Biochemist: This site on a DUF6957 family protein from the Pseudomonas syringae group mixes greasy side chains with charges and exposed backbone. How can a binder cover the former while satisfying the latter?

Target: MKNAEAIAYVRQHCPQAPFCLVRDWVWVDLDVSDVQRADLQEARCQPVILYAHTVIHDSTNQWRCGDFVRTSPLHVFQDGFLFKTCRTVYVLLGGGMRKVSAPDVLERVL

Starting binder: QSEDFSEEDVRILEEAMERAERQPGYPNGNVEIPREAMDIAKRFAGNSKAIRRLSRPLQKFVIWLVLVFGVQ

Computed backbone of the complex, before any changes:
Amino acid sequence: MKNAEAIAYVRQHCPQAPFCLVRDWVWVDLDVSDVQRADLQEARCQPVILYAHTVIHDSTNQWRCGDFVRTSPLHVFQDGFLFKTCRTVYVLLGGGMRKVSAPDVLERVL
Amino acid sequence: QSEDFSEEDVRILEEAMERAERQPGYPNGNVEIPREAMDIAKRFAGNSKAIRRLSRPLQKFVIWLVLVFGVQ
Repeated sequence: MKNAEAIAYVRQHCPQAPFCLVRDWVWVDLDVSDVQRADLQEARCQPVILYAHTVIHDSTNQWRCGDFVRTSPLHVFQDGFLFKTCRTVYVLLGGGMRKVSAPDVLERVL
Repeated sequence: QSEDFSEEDVRILEEAMERAERQPGYPNGNVEIPREAMDIAKRFAGNSKAIRRLSRPLQKFVIWLVLVFGVQ
């Protein structure tokens, strides 16, 4: 999917939501405790975050082209490429990686 | 209390980053990283305060080394 097509798609399907087009992304499944899992479930979140090495476009102009982003936990993943958090829709472009990380390993990143 | 990156650490990381960016595998494929840069990234893994004081390009590179390249 081309960048312009992705922008049009997200504006049509998520018309008022801030969105961010990203590449070179890592889907991180968090190996959380039962307490952490319960806290995430109460917040209507899944134990997943995204690290995107490359920001292509940010609808709010807070991120510049070539910047990176670490997301809050996943709320909903839609249509195979819309990583929705409570704040922002991250539009996943190109290929990425998937990793499992413990919370203490997440602290190493963050 | 918390350790910070030295000027030499920064210089080593900057050189490693520039070399990595010239490789065709960066950031999604095979990339050669000098052992000194890997050692620095490992030493500061888990010190988010120190990492956040780096320039944005170096923050990005260190996070990439820890998370994506597999520094342990």

Structural biologist: All structures and outcomes here are computed predictions, with nothing measured. The binder's fourth helix lies against target Y51, H53, F68 and V109, while its loop residues Y26, P27 and N28 meet target D24 and H53.

Biochemist: The first trial mutates the binder: A to I at position 45, R to L at 56 and K to I at 60. What happens?

Structural biologist: It scores far below the start, with no reliable placement. In the fourth helix, neither new hydrocarbon side chain can reproduce R56's salt bridge to target D67 or K60's hydrogen bonds to the target backbone at H53 and G66.

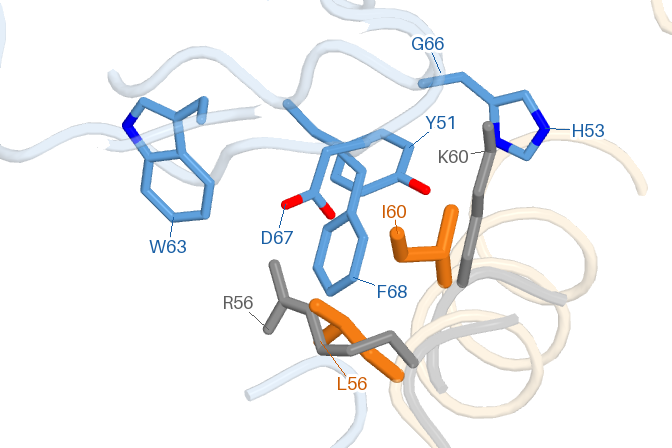
K to I at position 60 and R to L at 56 overlay the earlier pose (old gray, new orange) near target H53, D67 and F68 (blue). Dashes in these pictures mark polar contacts in a single prediction; the text goes by what most predictions agree on, which may be fewer bonds.

Biochemist: And G to S at position 46?

Structural biologist: The predicted effect is neutral, so glycine stays. The binder shifts, and this loop residue grazes target D104 instead of R108.

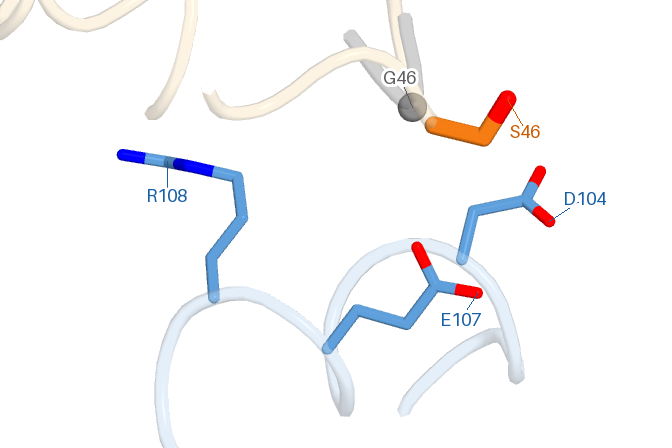
G to S at position 46, near target D104, E107 and R108.

Biochemist: What about G to L at position 70?

Structural biologist: It scores above the start and becomes the working design. Neither residue holds a steady target contact, but binder Y26 now rests against target H53, and binder V71 gains a backbone hydrogen bond to target K99. Leucine may steady the fourth helix's end.

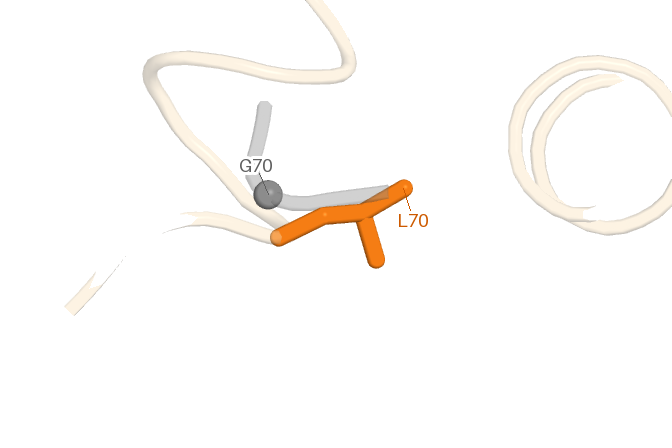
G to L at position 70, with no target residue close enough to draw.

Biochemist: Next, R to M at position 52 and K to V at 60?

Structural biologist: The predicted effect is strongly negative, and the binding mode is uncertain. R52, in the third helix, only brushes target L110, so losing K60's hydrogen bonds seems the likelier cause.

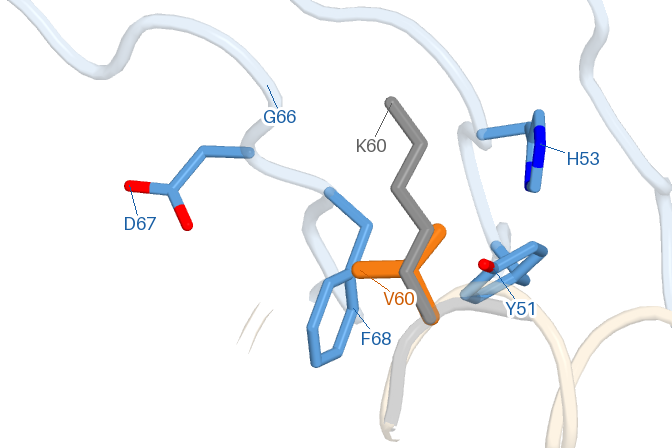
K to V at position 60, overlaid on the earlier pose near target H53, G66 and F68.

Biochemist: S to N at position 48, R to W at 56 and K to Y at 60?

Structural biologist: This scores far below the working design and finds no dependable position. Binder S48 ordinarily pairs backbones with target R108. Replacing two flexible cations with bulky rings may hurt, though no mutation is isolated.

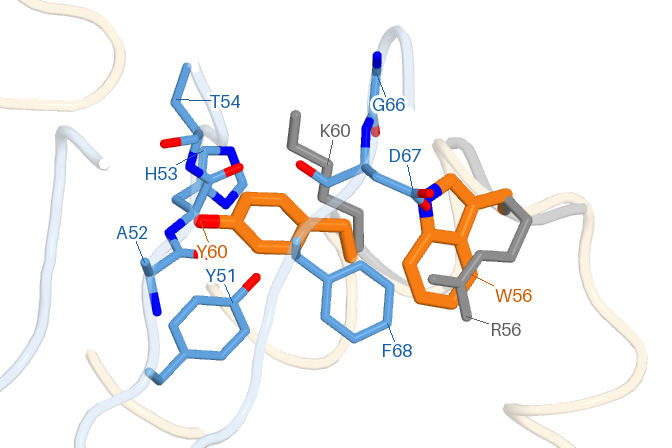
K to Y at position 60 and R to W at 56, overlaid on the earlier pose near target H53, D67 and F68.

Biochemist: How about P to Q at position 27 with Q to K at 72?

Structural biologist: The pair is predicted to destabilize the complex greatly, leaving its geometry unresolved. The binder's terminal Q72 hardly reaches the target, whereas P27 nestles against target D24 and H53, and its ring may shape the loop.

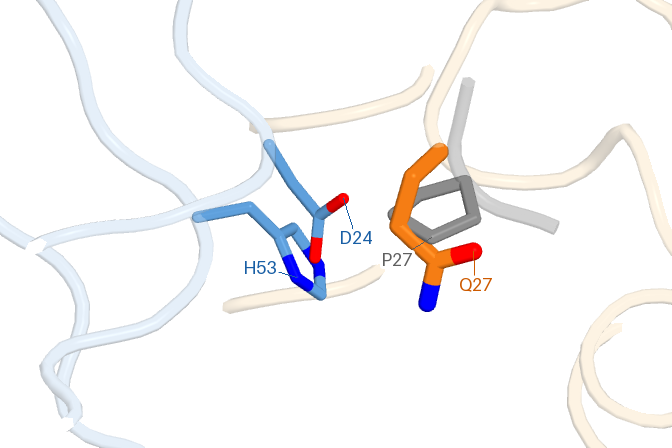
P to Q at position 27, beside target D24 and H53.

Biochemist: R to Y at position 56 with I to R at 63?

Structural biologist: The predicted effect is positive, and both carry forward. Binder I63 contacts target Y51, F68, V109 and L110; R63 keeps F68 and takes over the D67 salt bridge, while binder Y56 lies against target G66. Arginine's long stem and charged tip plausibly suit a ring beside an acid. The binder shifts, exchanging S48's backbone bond to target R108 for one from G46 to target V109.

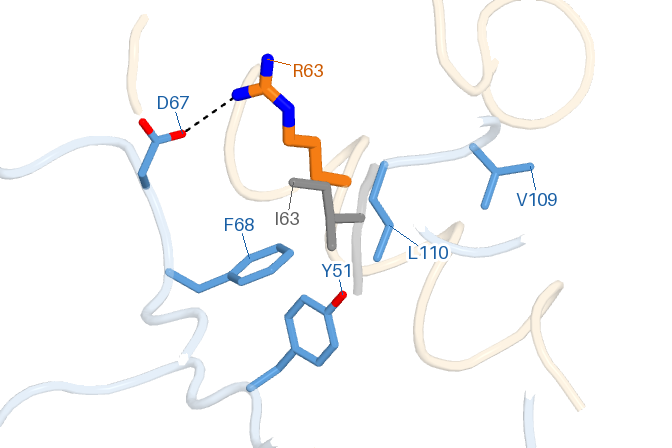
I to R at position 63, among target Y51, D67, F68, V109 and L110.

Biochemist: What of N to E at position 28, G to E at 46 and K to R at 60?

Structural biologist: That trial scores far below the working design. Binder R60 adds hydrogen bonds and E46 forms a salt bridge with target R108, but G46's backbone bond disappears. E28 replaces hydrogen bonds to the target's D24 and W25 backbone with a probably repulsive charge near D24.

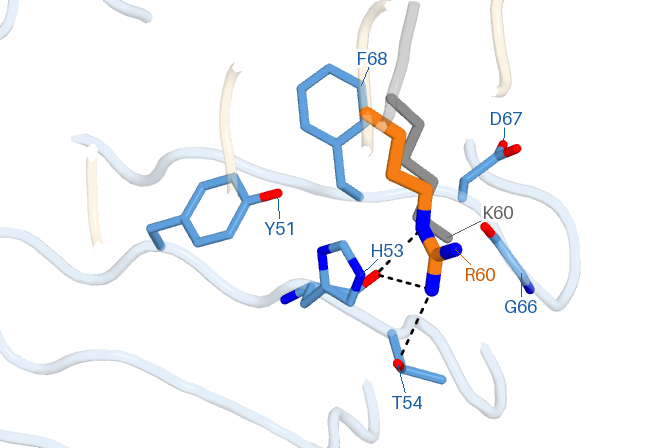
K to R at position 60, near target H53, T54, G66 and F68.

Biochemist: And N to A at position 28 alone?

Structural biologist: It scores about level, and N28 stays. Alanine merely skims target D24, suggesting that the asparagine's hydrogen bonds are dispensable.

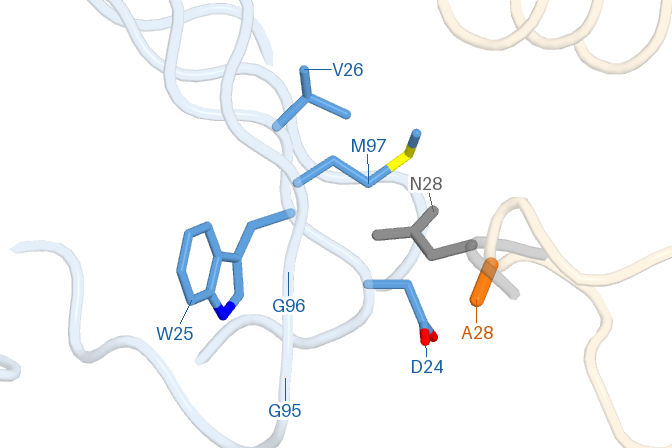
N to A at position 28, near target D24, W25 and M97.

Biochemist: G to I at position 46 with L to F at 67?

Structural biologist: The predicted effect is sharply negative, with no trustworthy arrangement. Binder L67, in the fourth helix, fits against target V26, Y51 and L110. A ring might crowd that patch, or isoleucine might distort the binder's loop.

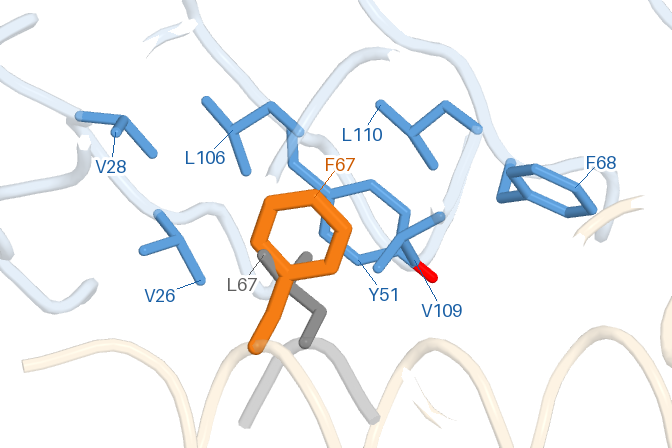
L to F at position 67, among target V26, Y51, F68 and L110.

Biochemist: What does G to D at position 46 do by itself?

Structural biologist: It is predicted to destabilize the complex severely. Aspartate leans on target R108, but the backbone bond to target V109 is lost. Since the binder's shift, glycine's small size or flexibility seems to matter.

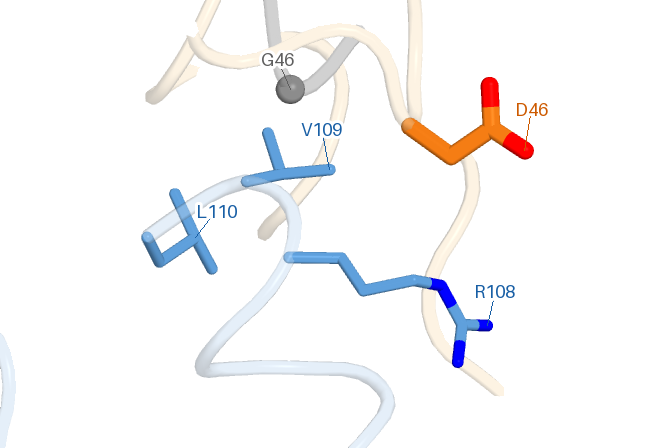
G to D at position 46, beside target R108, V109 and L110.

Biochemist: Then A to F at position 45 and R to M at 63?

Structural biologist: Together they score far below the working design. The loop's F45 makes fuller contact with target R108 and V109, and M63 touches target F68 and L110. That apparently cannot repay losing the salt bridge to target D67 and binder G46's backbone bond.

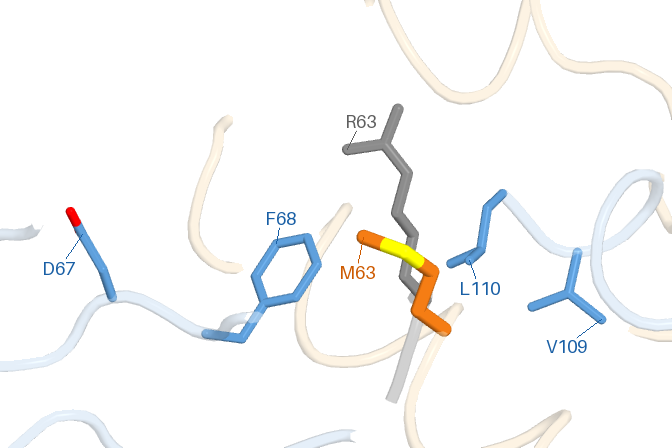
R to M at position 63, near target D67, F68 and L110.

Biochemist: P to K at position 27, Y to F at 56 and V to Q at 71?

Structural biologist: The predicted effect is large and negative, and the binder has no convincing placement. The loop proline goes again, along with V71, which sits against target L106. Their contributions cannot be separated from the change at 56.

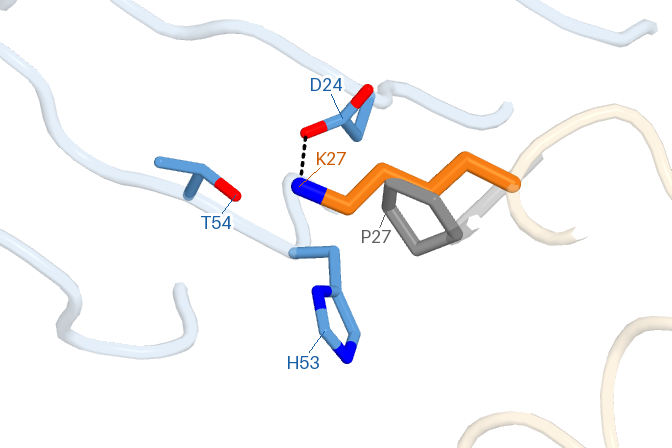
P to K at position 27, near target D24, H53 and T54.

Biochemist: How does N to E at position 28 fare with R to A at 63?

Structural biologist: It scores far below the working design, without a reliable geometry. Alanine cannot form a salt bridge with target D67, and glutamate may be repelled by target D24.

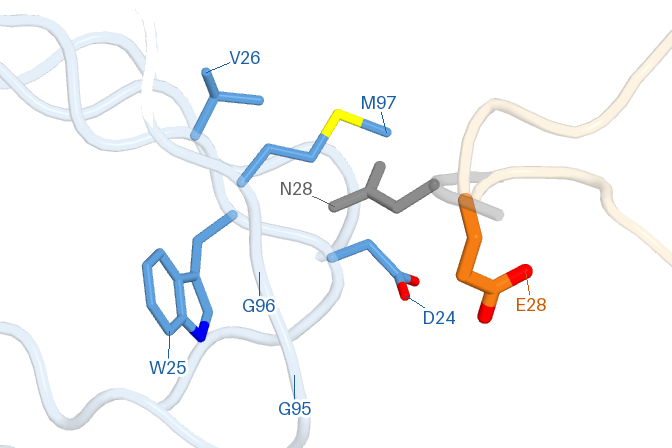
N to E at position 28, near target D24, W25 and M97.

Biochemist: N to S at position 28, K to L at 60 and L to F at 67?

Structural biologist: These are predicted to destabilize the complex greatly, leaving the new contacts unknown. Since binder position 28 tolerates alanine, I suspect the lost lysine bond to target H53 or the larger ring at 67.

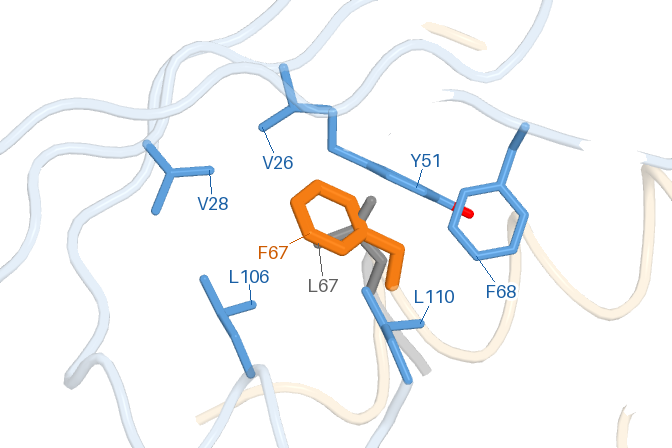
L to F at position 67, near target V26, Y51 and L110.

Biochemist: And Y to R at position 56 with R to A at 63?

Structural biologist: The predicted effect is strongly negative. R56 regains its salt bridge to target D67, but A63 touches only target L110. The binder shifts and loses G46's backbone bond, so relocating the charge seems insufficient.

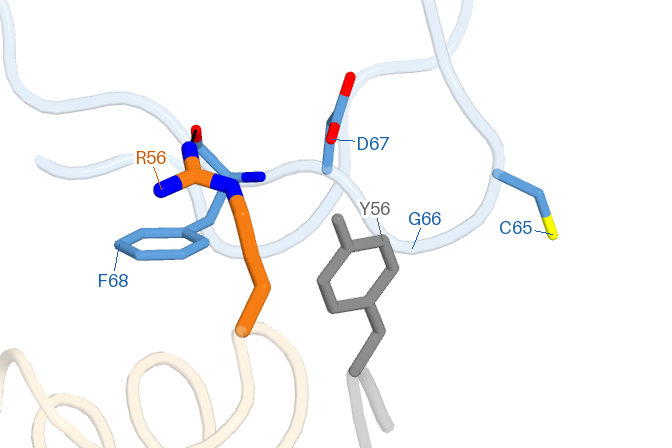
Y to R at position 56, beside target G66, D67 and F68.

Biochemist: What about G to L at position 46?

Structural biologist: Leucine scores far below glycine. Like aspartate, it contacts target R108 and forfeits the backbone bond to target V109, suggesting that the problem goes beyond charge.

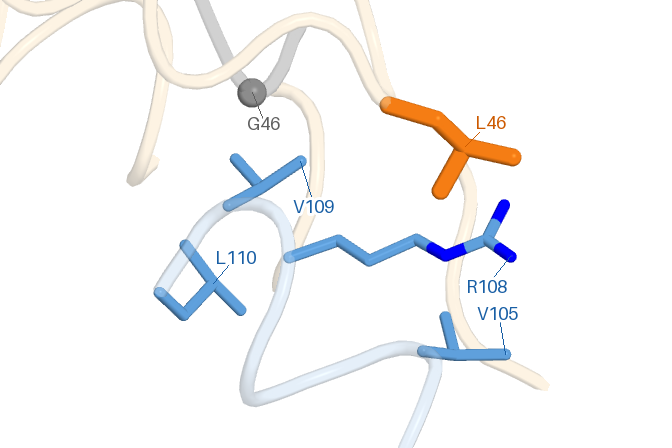
G to L at position 46, near target R108, V109 and L110.

Biochemist: M to L at position 17, Y to R at 56 and V to M at 68?

Structural biologist: They are predicted to stabilize the complex, and all enter the working design. Position 17, in the first helix, makes no lasting target contact. M68, like valine, touches target M97 and makes a backbone hydrogen bond to target K99. R56 pairs with target D67 despite nearby target R64, and binder K60 regains its bond to target G66. No mutation earns sole credit, though R63 remains here, unlike in the previous trial restoring R56.

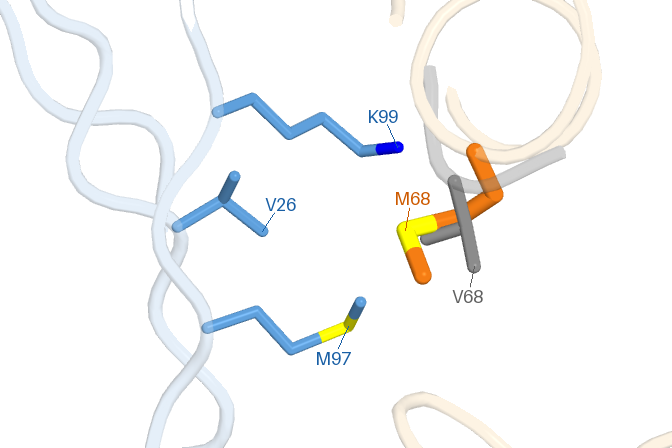
V to M at position 68, near target V26, M97 and K99.

Biochemist: G to S at position 46 with L to V at 67?

Structural biologist: This pair scores far below the working design. Serine loses glycine's backbone bond, now made with target R108; that bond is absent in the early design that tolerates serine. The shorter valine keeps target V26 and Y51 but misses F68 and V109. Either loss could matter.

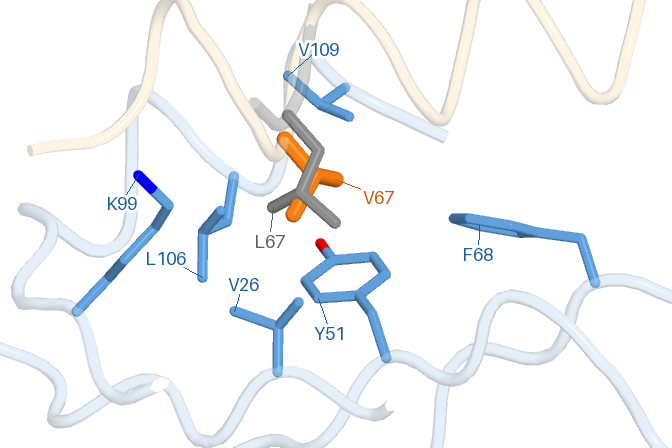
L to V at position 67, among target V26, Y51, F68 and V109.

Biochemist: Which design comes out best overall?

Structural biologist: The working design, which scores far above the start. It carries M to L at position 17, I to R at 63, V to M at 68 and G to L at 70.

Its sequence: QSEDFSEEDVRILEEALERAERQPGYPNGNVEIPREAMDIAKRFAGNSKAIRRLSRPLQKFVRWLVLMFLVQ

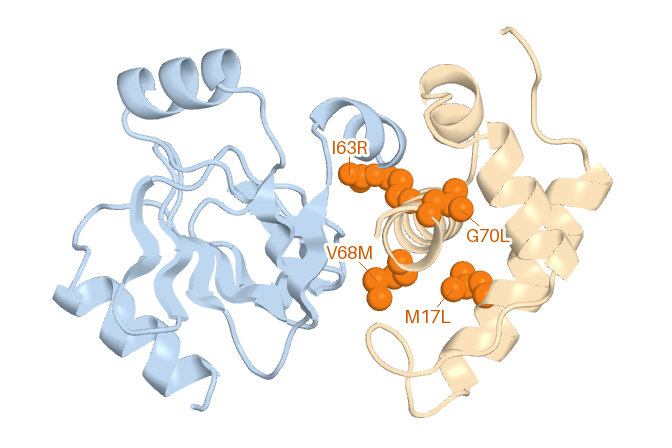
The final complex, with the target pale blue, the binder pale orange and side chains that differ from the start as orange spheres.

Biochemist: So what does this target want from a binder?

Structural biologist: The predictions favor a helix bearing long cations: R56 for target D67, K60 for the target backbone at H53 and G66, and R63, which ends up against target F68 while hydrogen bonding to the backbone of target V109 and L110. Beside them belong hydrophobic side chains: W64 on target H53, L67 across target V26, Y51, F68 and V109, and M68 on target M97. Leucine is preferred to glycine at the helix's end.

In the binder's loops, the predictions favor P27 against target D24 and H53, and glycine at 46 for backbone pairing. They disfavor adding a side chain at 46 once that pairing forms. On the weaker evidence of combined mutations, they also disfavor removing the charge at 60 or 63, resizing L67, replacing P27 or placing an acid beside target D24.